The target is the eukaryotic 60S ribosomal protein L27, a component of the large ribosomal subunit. The site spans several strands, the loops beside them, a helical tryptophan and both ends of the chain.

Target sequence: MKFLKTGKVVLLLGGRYAGKKAVIIKPHDDGTEGRAYGHALVCGLSKEPRKVTKRLGVKKLAKRSSLKAFVKVVNYQHLMPTRYSLTEVNLKSLVTPELLQNKDAKIAFRKEAKKLLEAKFKTGGNKWFFSKLRF

The binder is a nanobody, starting from this sequence: QVQLVEYGGGSVQAGGYLRLSCVASGSGVRLDAGGWYRQAPGKERELVASIDDGGGTEYADSVKGRFTISRDNAKNTVYLQMNSLKPEDTAVYYCAALLRRRGLRAYWGQGTQVTVSS

Predicted complex (target, then binder):
Amino acid sequence: MKFLKTGKVVLLLGGRYAGKKAVIIKPHDDGTEGRAYGHALVCGLSKEPRKVTKRLGVKKLAKRSSLKAFVKVVNYQHLMPTRYSLTEVNLKSLVTPELLQNKDAKIAFRKEAKKLLEAKFKTGGNKWFFSKLRF
Amino acid sequence: QVQLVEYGGGSVQAGGYLRLSCVASGSGVRLDAGGWYRQAPGKERELVASIDDGGGTEYADSVKGRFTISRDNAKNTVYLQMNSLKPEDTAVYYCAALLRRRGLRAYWGQGTQVTVSS
């Protein structure tokens, strides 16, 4: 239970984002109205940034540094926690009451989340979160 | 065909131990991440332990110190060593894994019963 807390990096086990990495924004261990099961609001990467080198031109560097974010409510049984955390990016501040009720709110969230996550990626931190799963 | 199959369930007295195995099969399949979940009658399925692609582990508080998750990449197998078993550990244990062959997909096993009697 405590390993599914705000800032924890998880892997999704279902839906169209199966295999993608996400961070927990809001856990709901005892459920909420309409969802009696444990679930969490997560923000993840639908498209990871590409590897970058210092030989890239400015235009290619900017393009390869871009990412796409998603936001979703996910049942705990479809989340697999990892040892990693992403606590320095304040995604919780982007959450509004309308977020899950309307498409424009989701679009606004994703745009702001993209900005914050790209800024974090450019610091070089949290490399595991920004990489694709590899083996 | 890709499959994920659990082994090692059974009945044991409190204080005993069991080791579960979860074997991923299929030509060219690779284990990216694995986890063990359990479901007691009338309860939600809950995560017990997970292991990521770098070998990092996470445990539920209720099993920390008693259970150990591990993996053998050559055998595409995830293990759960369960020590100091308690009646509260009685459940169906399910393996879940992210497996890669051409793409990455999530798989669940069929479950194996663990029964711990007092």

Numbering runs sequentially along each chain and follows no antibody scheme. All structures and outcomes here are computed, and none is measured. Each design makes swaps in the binder and is compared with the incumbent, the best design so far, which stays until it is beaten.

## Design 1

Following S50G and D53N in CDR2, how does the binder compare with the starting design?

Prediction: It binds far worse.

Binder S50 lies against target M80 and P81 and hydrogen-bonds to the P81 backbone, while binder D53 hydrogen-bonds to target W128. The swaps remove a hydroxyl and a charge. The variant has no reliable placement, so we cannot tell which loss matters.

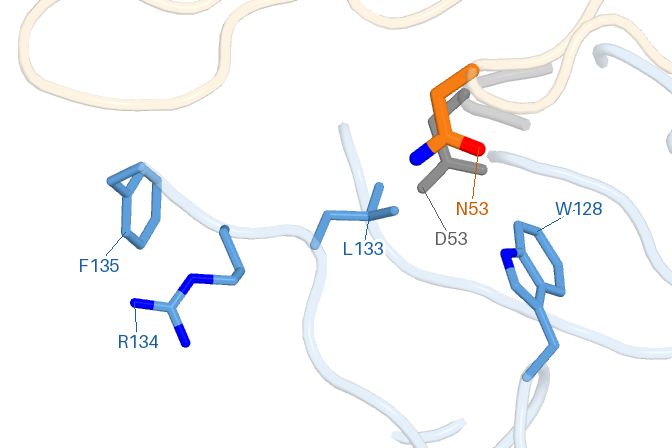
D53N beside target W128, L133, R134 and F135, with the old side chain gray, the new one orange and target residues blue. Only one of the repeated predictions is pictured each time, with dashes for its possible hydrogen bonds; the text follows the consensus of the predictions, so the two can differ.

## Design 2

How would you rate D52Y in CDR2 with R100V in CDR3?

Prediction: Very harmful, most likely.

Binder D52 forms a salt bridge with target R83, and binder R100 hydrogen-bonds to the backbone of target L133. Tyrosine lacks the charge for the first job, and a valine side chain cannot do the second. No trustworthy complex emerges.

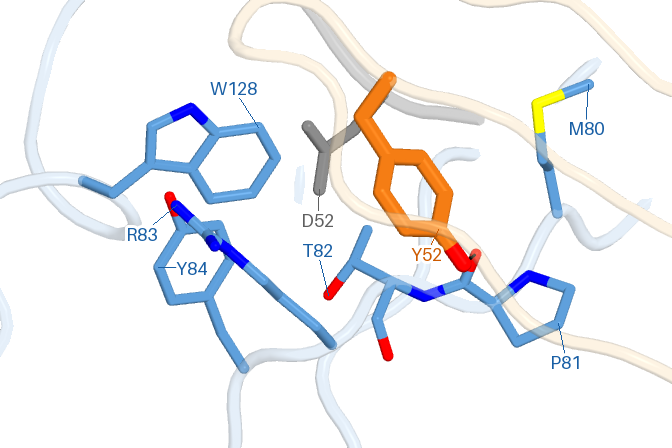
D52Y beside target P81, T82, R83 and W128.

## Design 3

What is your verdict on D53V in CDR2 with L104I in CDR3?

Prediction: A hindrance.

Binder V53 only grazes target W128, losing the hydrogen bond. Binder I104 keeps target L133 but leaves G19. Binder R100 also ends up near target R134, and repulsion between them may add to the cost.

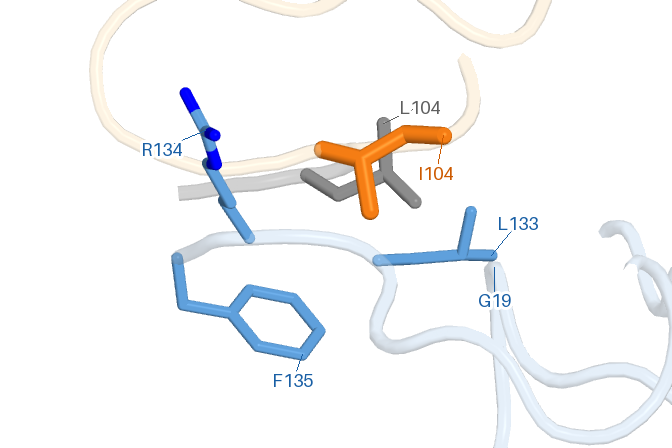
L104I beside target G19, L133, R134 and F135.

## Design 4

Briefly: D52N and E58F in CDR2, and binding?

Prediction: They impair it greatly.

Binder D52 pairs with target R83, and binder E58 pairs with target K8 while resting on P81, T82 and R83. Removing both negative charges plausibly costs those pairings, though the new arrangement is too uncertain to inspect.

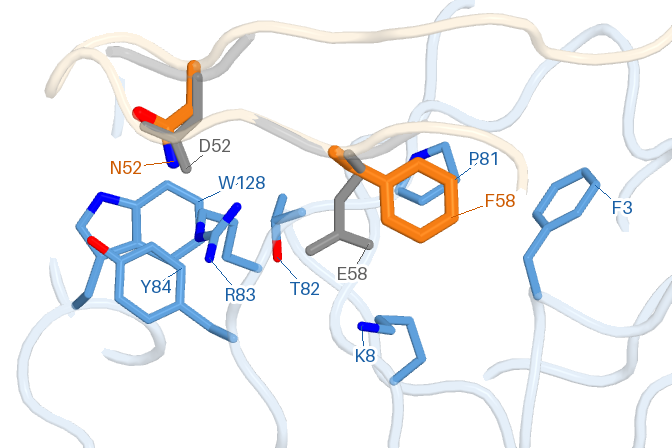
E58F and D52N beside target F3, K8, P81 and R83.

## Design 5

After R30I and L31H in CDR1 and G56D in CDR2, how well does this binder bind?

Prediction: Probably less well than before.

Binder position 30 gives up target F135, and both I30 and the formerly unengaged position 31 merely brush target R134. Binder D56 turns a faint contact with target R83 into a salt bridge, but binder D52 loses its own. The new acid seems only to replace the old one.

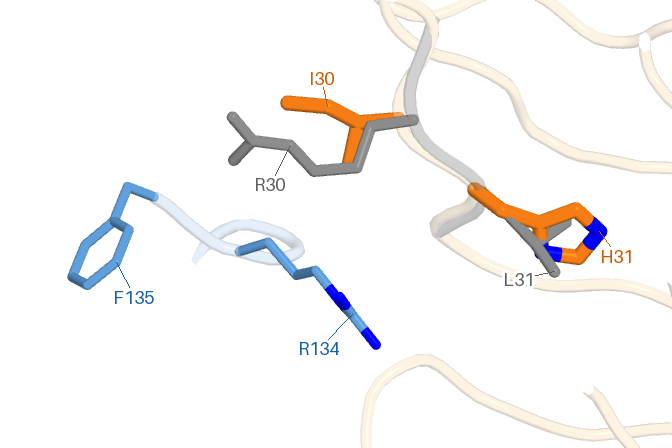
R30I and L31H beside target R134 and F135.

## Design 6

How do R100Y and L104I in CDR3 alter recognition of the target?

Prediction: Recognition improves.

Binder position 100 trades its hydrogen bond to the target L133 backbone for packing against target F135, a natural partner for an aromatic ring. Binder I104 again keeps target L133 and leaves G19. Since L104I also appears in design 3, tyrosine is the tempting explanation, but neither swap is isolated. Both carry forward.

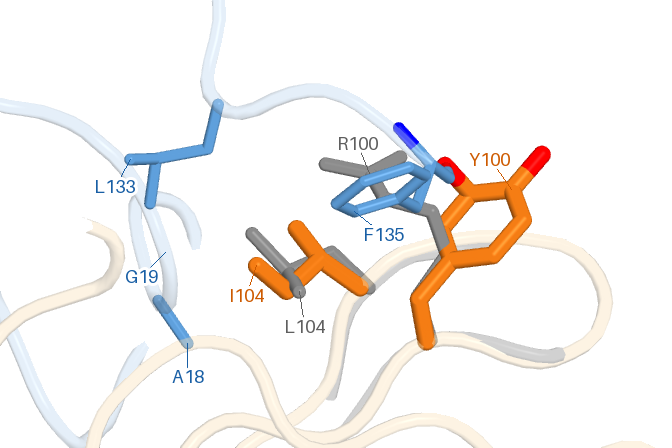
L104I and R100Y beside target A18, G19, L133 and F135.

## Design 7

Following S50V and G56E in CDR2, how does the binder compare with the incumbent?

Prediction: It binds far worse.

Binder V50 touches target P81 but cannot make serine's hydrogen bond, and E56 finds no lasting partner near target R83. Binder D52 loses its bridge to that arginine and D53 its bond to target W128, suggesting that the whole loop is disturbed.

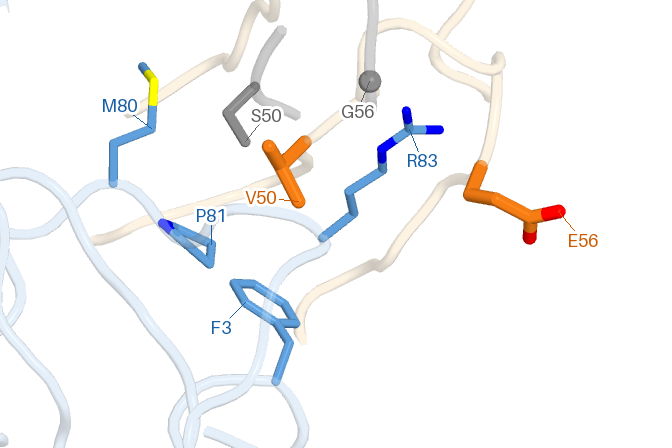
S50V and G56E beside target F3, M80, P81 and R83.

## Design 8

How would you rate A96M and Y100I in CDR3?

Prediction: Harmful, most likely.

Binder M96 presses against target L13 and M80, which alanine hardly reaches, and I100 still meets target F135. Despite some gains elsewhere, binder framework Y37 loses target L13 and its hydrogen bond to the L79 backbone. Methionine may be crowding it.

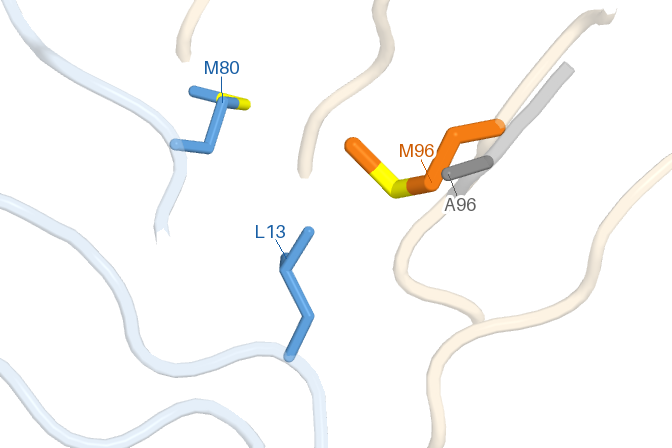
A96M beside target L13 and M80.

## Design 9

Are G35K in CDR1, with S50N and D52S in CDR2, a help or a hindrance?

Prediction: A major hindrance.

A long, charged side chain replaces binder G35 beside the hydrophobic target M80. The serine that bonds to target P81 and the aspartate that pairs with R83 go too. Any of these could explain why no dependable binding geometry appears.

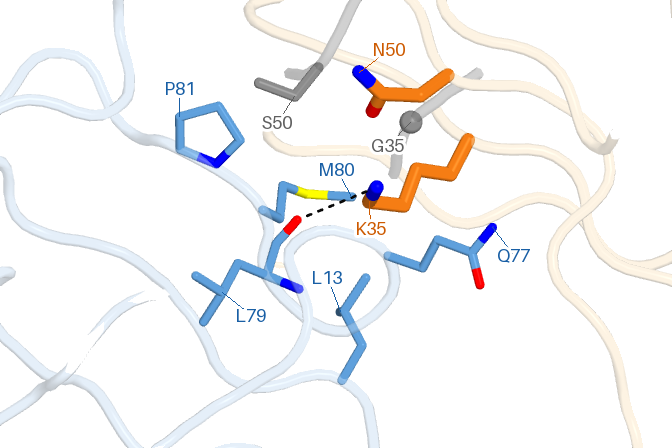
G35K and S50N beside target L13, L79, M80 and P81.

## Design 10

Briefly: S50V and G56S in CDR2, and binding?

Prediction: They impair it greatly.

Binder S56, like glycine, just skims target R83. Binder V50 again loses target M80 and the bond to the P81 backbone, and binder D53 releases target W128. Two different partners at position 56 give a similar outcome, which casts suspicion on the valine.

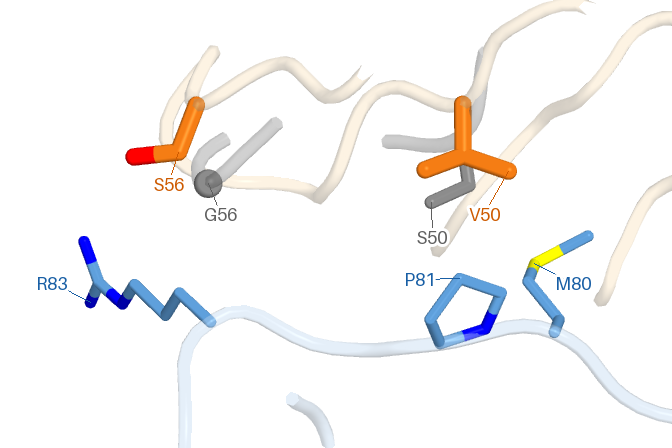
S50V and G56S beside target M80, P81 and R83.

## Design 11

After E58V in CDR2 and L98F in CDR3, how well does this binder bind?

Prediction: Probably better than before.

Binder V58 gives up target K8 and R83, keeps P81 and T82, and adds F3. Binder F98 keeps target L11, L13 and G19 and reaches L12, M80 and L133. Broader hydrophobic contact apparently outweighs the lost salt bridge and the loss of binder D53's bond to target W128. Both swaps carry forward.

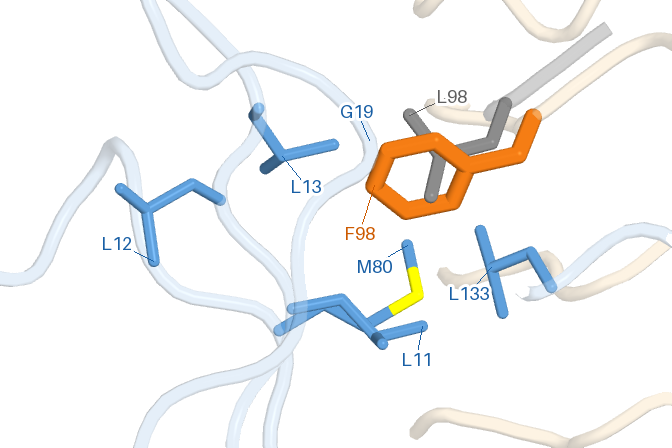
L98F beside target L11, L12, L13, G19, M80 and L133.

## Design 12

How do V58F in CDR2 and I104L in CDR3 alter recognition?

Prediction: Recognition worsens.

Binder F58 gains target K8 but loses T82. Binder L104 exchanges packing on target L133 for a backbone hydrogen bond with G19. CDR3 gains further backbone bonds, while binder R30 and D32 lose target F135 and L133. With changes in both directions, the contacts do not settle the cause.

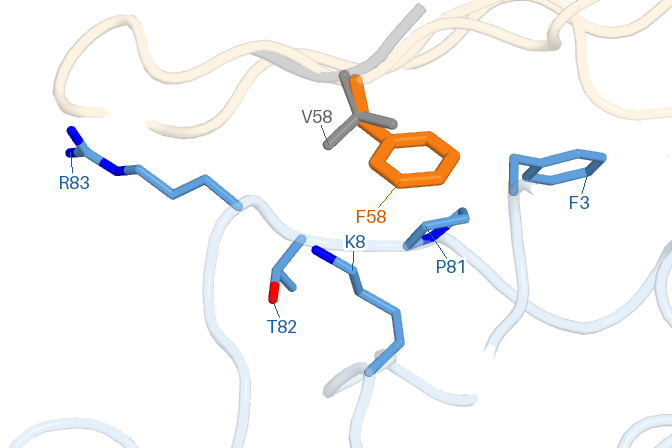
V58F beside target F3, K8, P81, T82 and R83.

## Design 13

Following A33G in CDR1 and S50Y in CDR2, how does the binder compare with the incumbent?

Prediction: It binds far worse.

Binder A33 has only glancing contact with target L11 and M80. Tyrosine keeps a hydroxyl at binder position 50, but probably holds it too far out to copy serine's bond to target P81. The complex cannot be modelled with confidence.

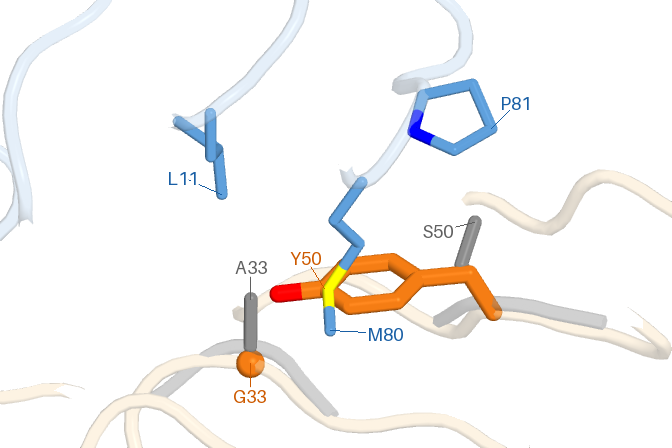
S50Y and A33G, laid onto the incumbent's pose, beside target L11, M80 and P81.

## Design 14

How would you rate G35R in CDR1 with F98G and Y100S in CDR3?

Prediction: Harmful, most likely.

The binder docks differently. Its R35, replacing a glycine at the edge of target M80, hydrogen-bonds to target Y76 and the L79 backbone. Binder G98 abandons the hydrophobic patch around target L11 and L13, and S100, like the incumbent's tyrosine, makes only faint contact. The new polar bonds seem not to repay the lost packing.

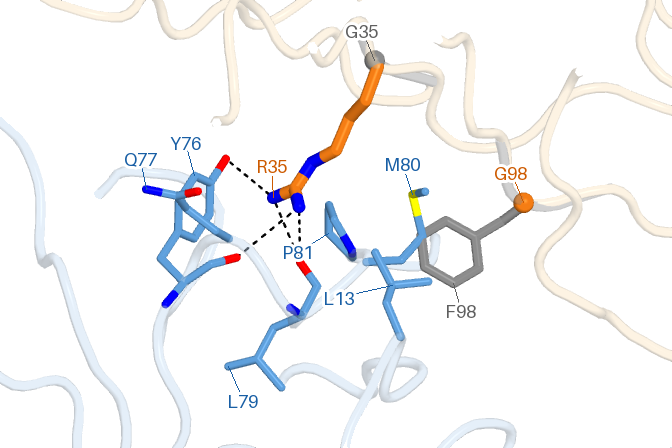
F98G and G35R, with the old binder laid onto the new pose, beside target L13, Y76, L79 and M80.

## Design 15

What is your verdict on G34S and G35V in CDR1 with A96V in CDR3?

Prediction: A major hindrance.

Binder S34 remains marginal, V35 now leans on target M80, and V96 keeps target L13. But binder F98 loses target L12 and M80, and D32 loses target L133. The added bulk may displace neighbours that fit better.

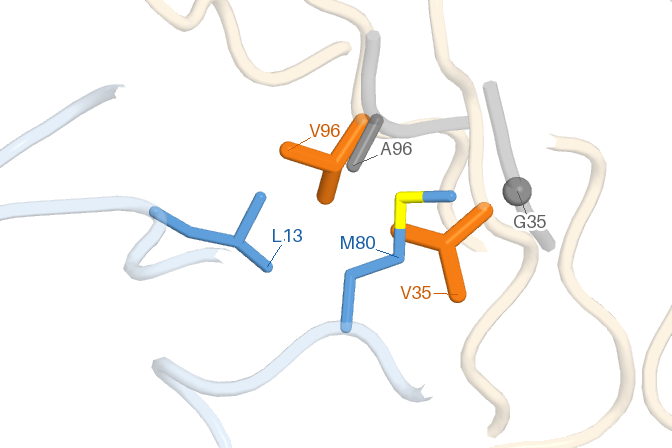
A96V and G35V beside target L13 and M80.

## Design 16

Briefly: D32S in CDR1, F98L and R102G in CDR3, and binding?

Prediction: They improve it.

Binder S32 trades packing on target L133 for a hydrogen bond to the R134 backbone. Binder L98 returns to the smaller patch of target L11, L13 and G19, and position 102 has no stable contact before or after. Binder D53 regains its bond to target W128 and nestles against W128 and L133. A better fit at the target's C-terminus may explain the gain, though no swap can be credited alone. All three are kept.

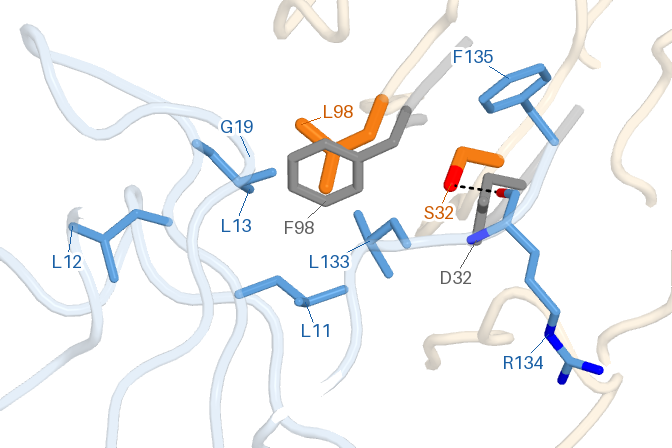
F98L and D32S beside target L11, L13, G19, L133 and R134.

## What the target wants

Design 16 is the overall best, predicted to bind far better than the start through a confidently modelled interface. It carries D32S, E58V, R100Y, R102G and L104I.

Final sequence: QVQLVEYGGGSVQAGGYLRLSCVASGSGVRLSAGGWYRQAPGKERELVASIDDGGGTVYADSVKGRFTISRDNAKNTVYLQMNSLKPEDTAVYYCAALLYRGGIRAYWGQGTQVTVSS

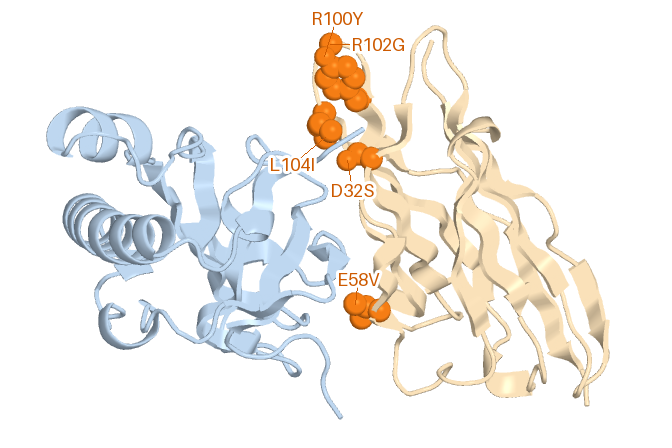
The whole final complex, with the target pale blue, the binder pale orange and side chains that differ from the start as orange spheres.

The predictions favor a small hydrogen-bonding serine at binder position 50, facing the target P81 backbone, and an aspartate at 52, facing target R83. Every design that changes either fares far worse, although always alongside other swaps.

They favor hydrophobic cover nearby: valine at binder 58 against target F3, P81 and T82, and leucine or phenylalanine at 98 against target L11, L13 and G19. The binder's framework contributes too, with L47 on target F3 and P81, and Y37 on target L13 and the L79 backbone.

At the target's C-terminus, the favored arrangement has binder R30 and Y100 against F135, binder S32 bonded to the R134 backbone, and binder D53 bonded to W128 and paired with R134.

Within these combined swaps, the predictions argue against larger side chains at binder positions 35 and 96, phenylalanine at 58, added acids at 56 and glycine at 98. A new contact seems worth little when it dislodges those around it.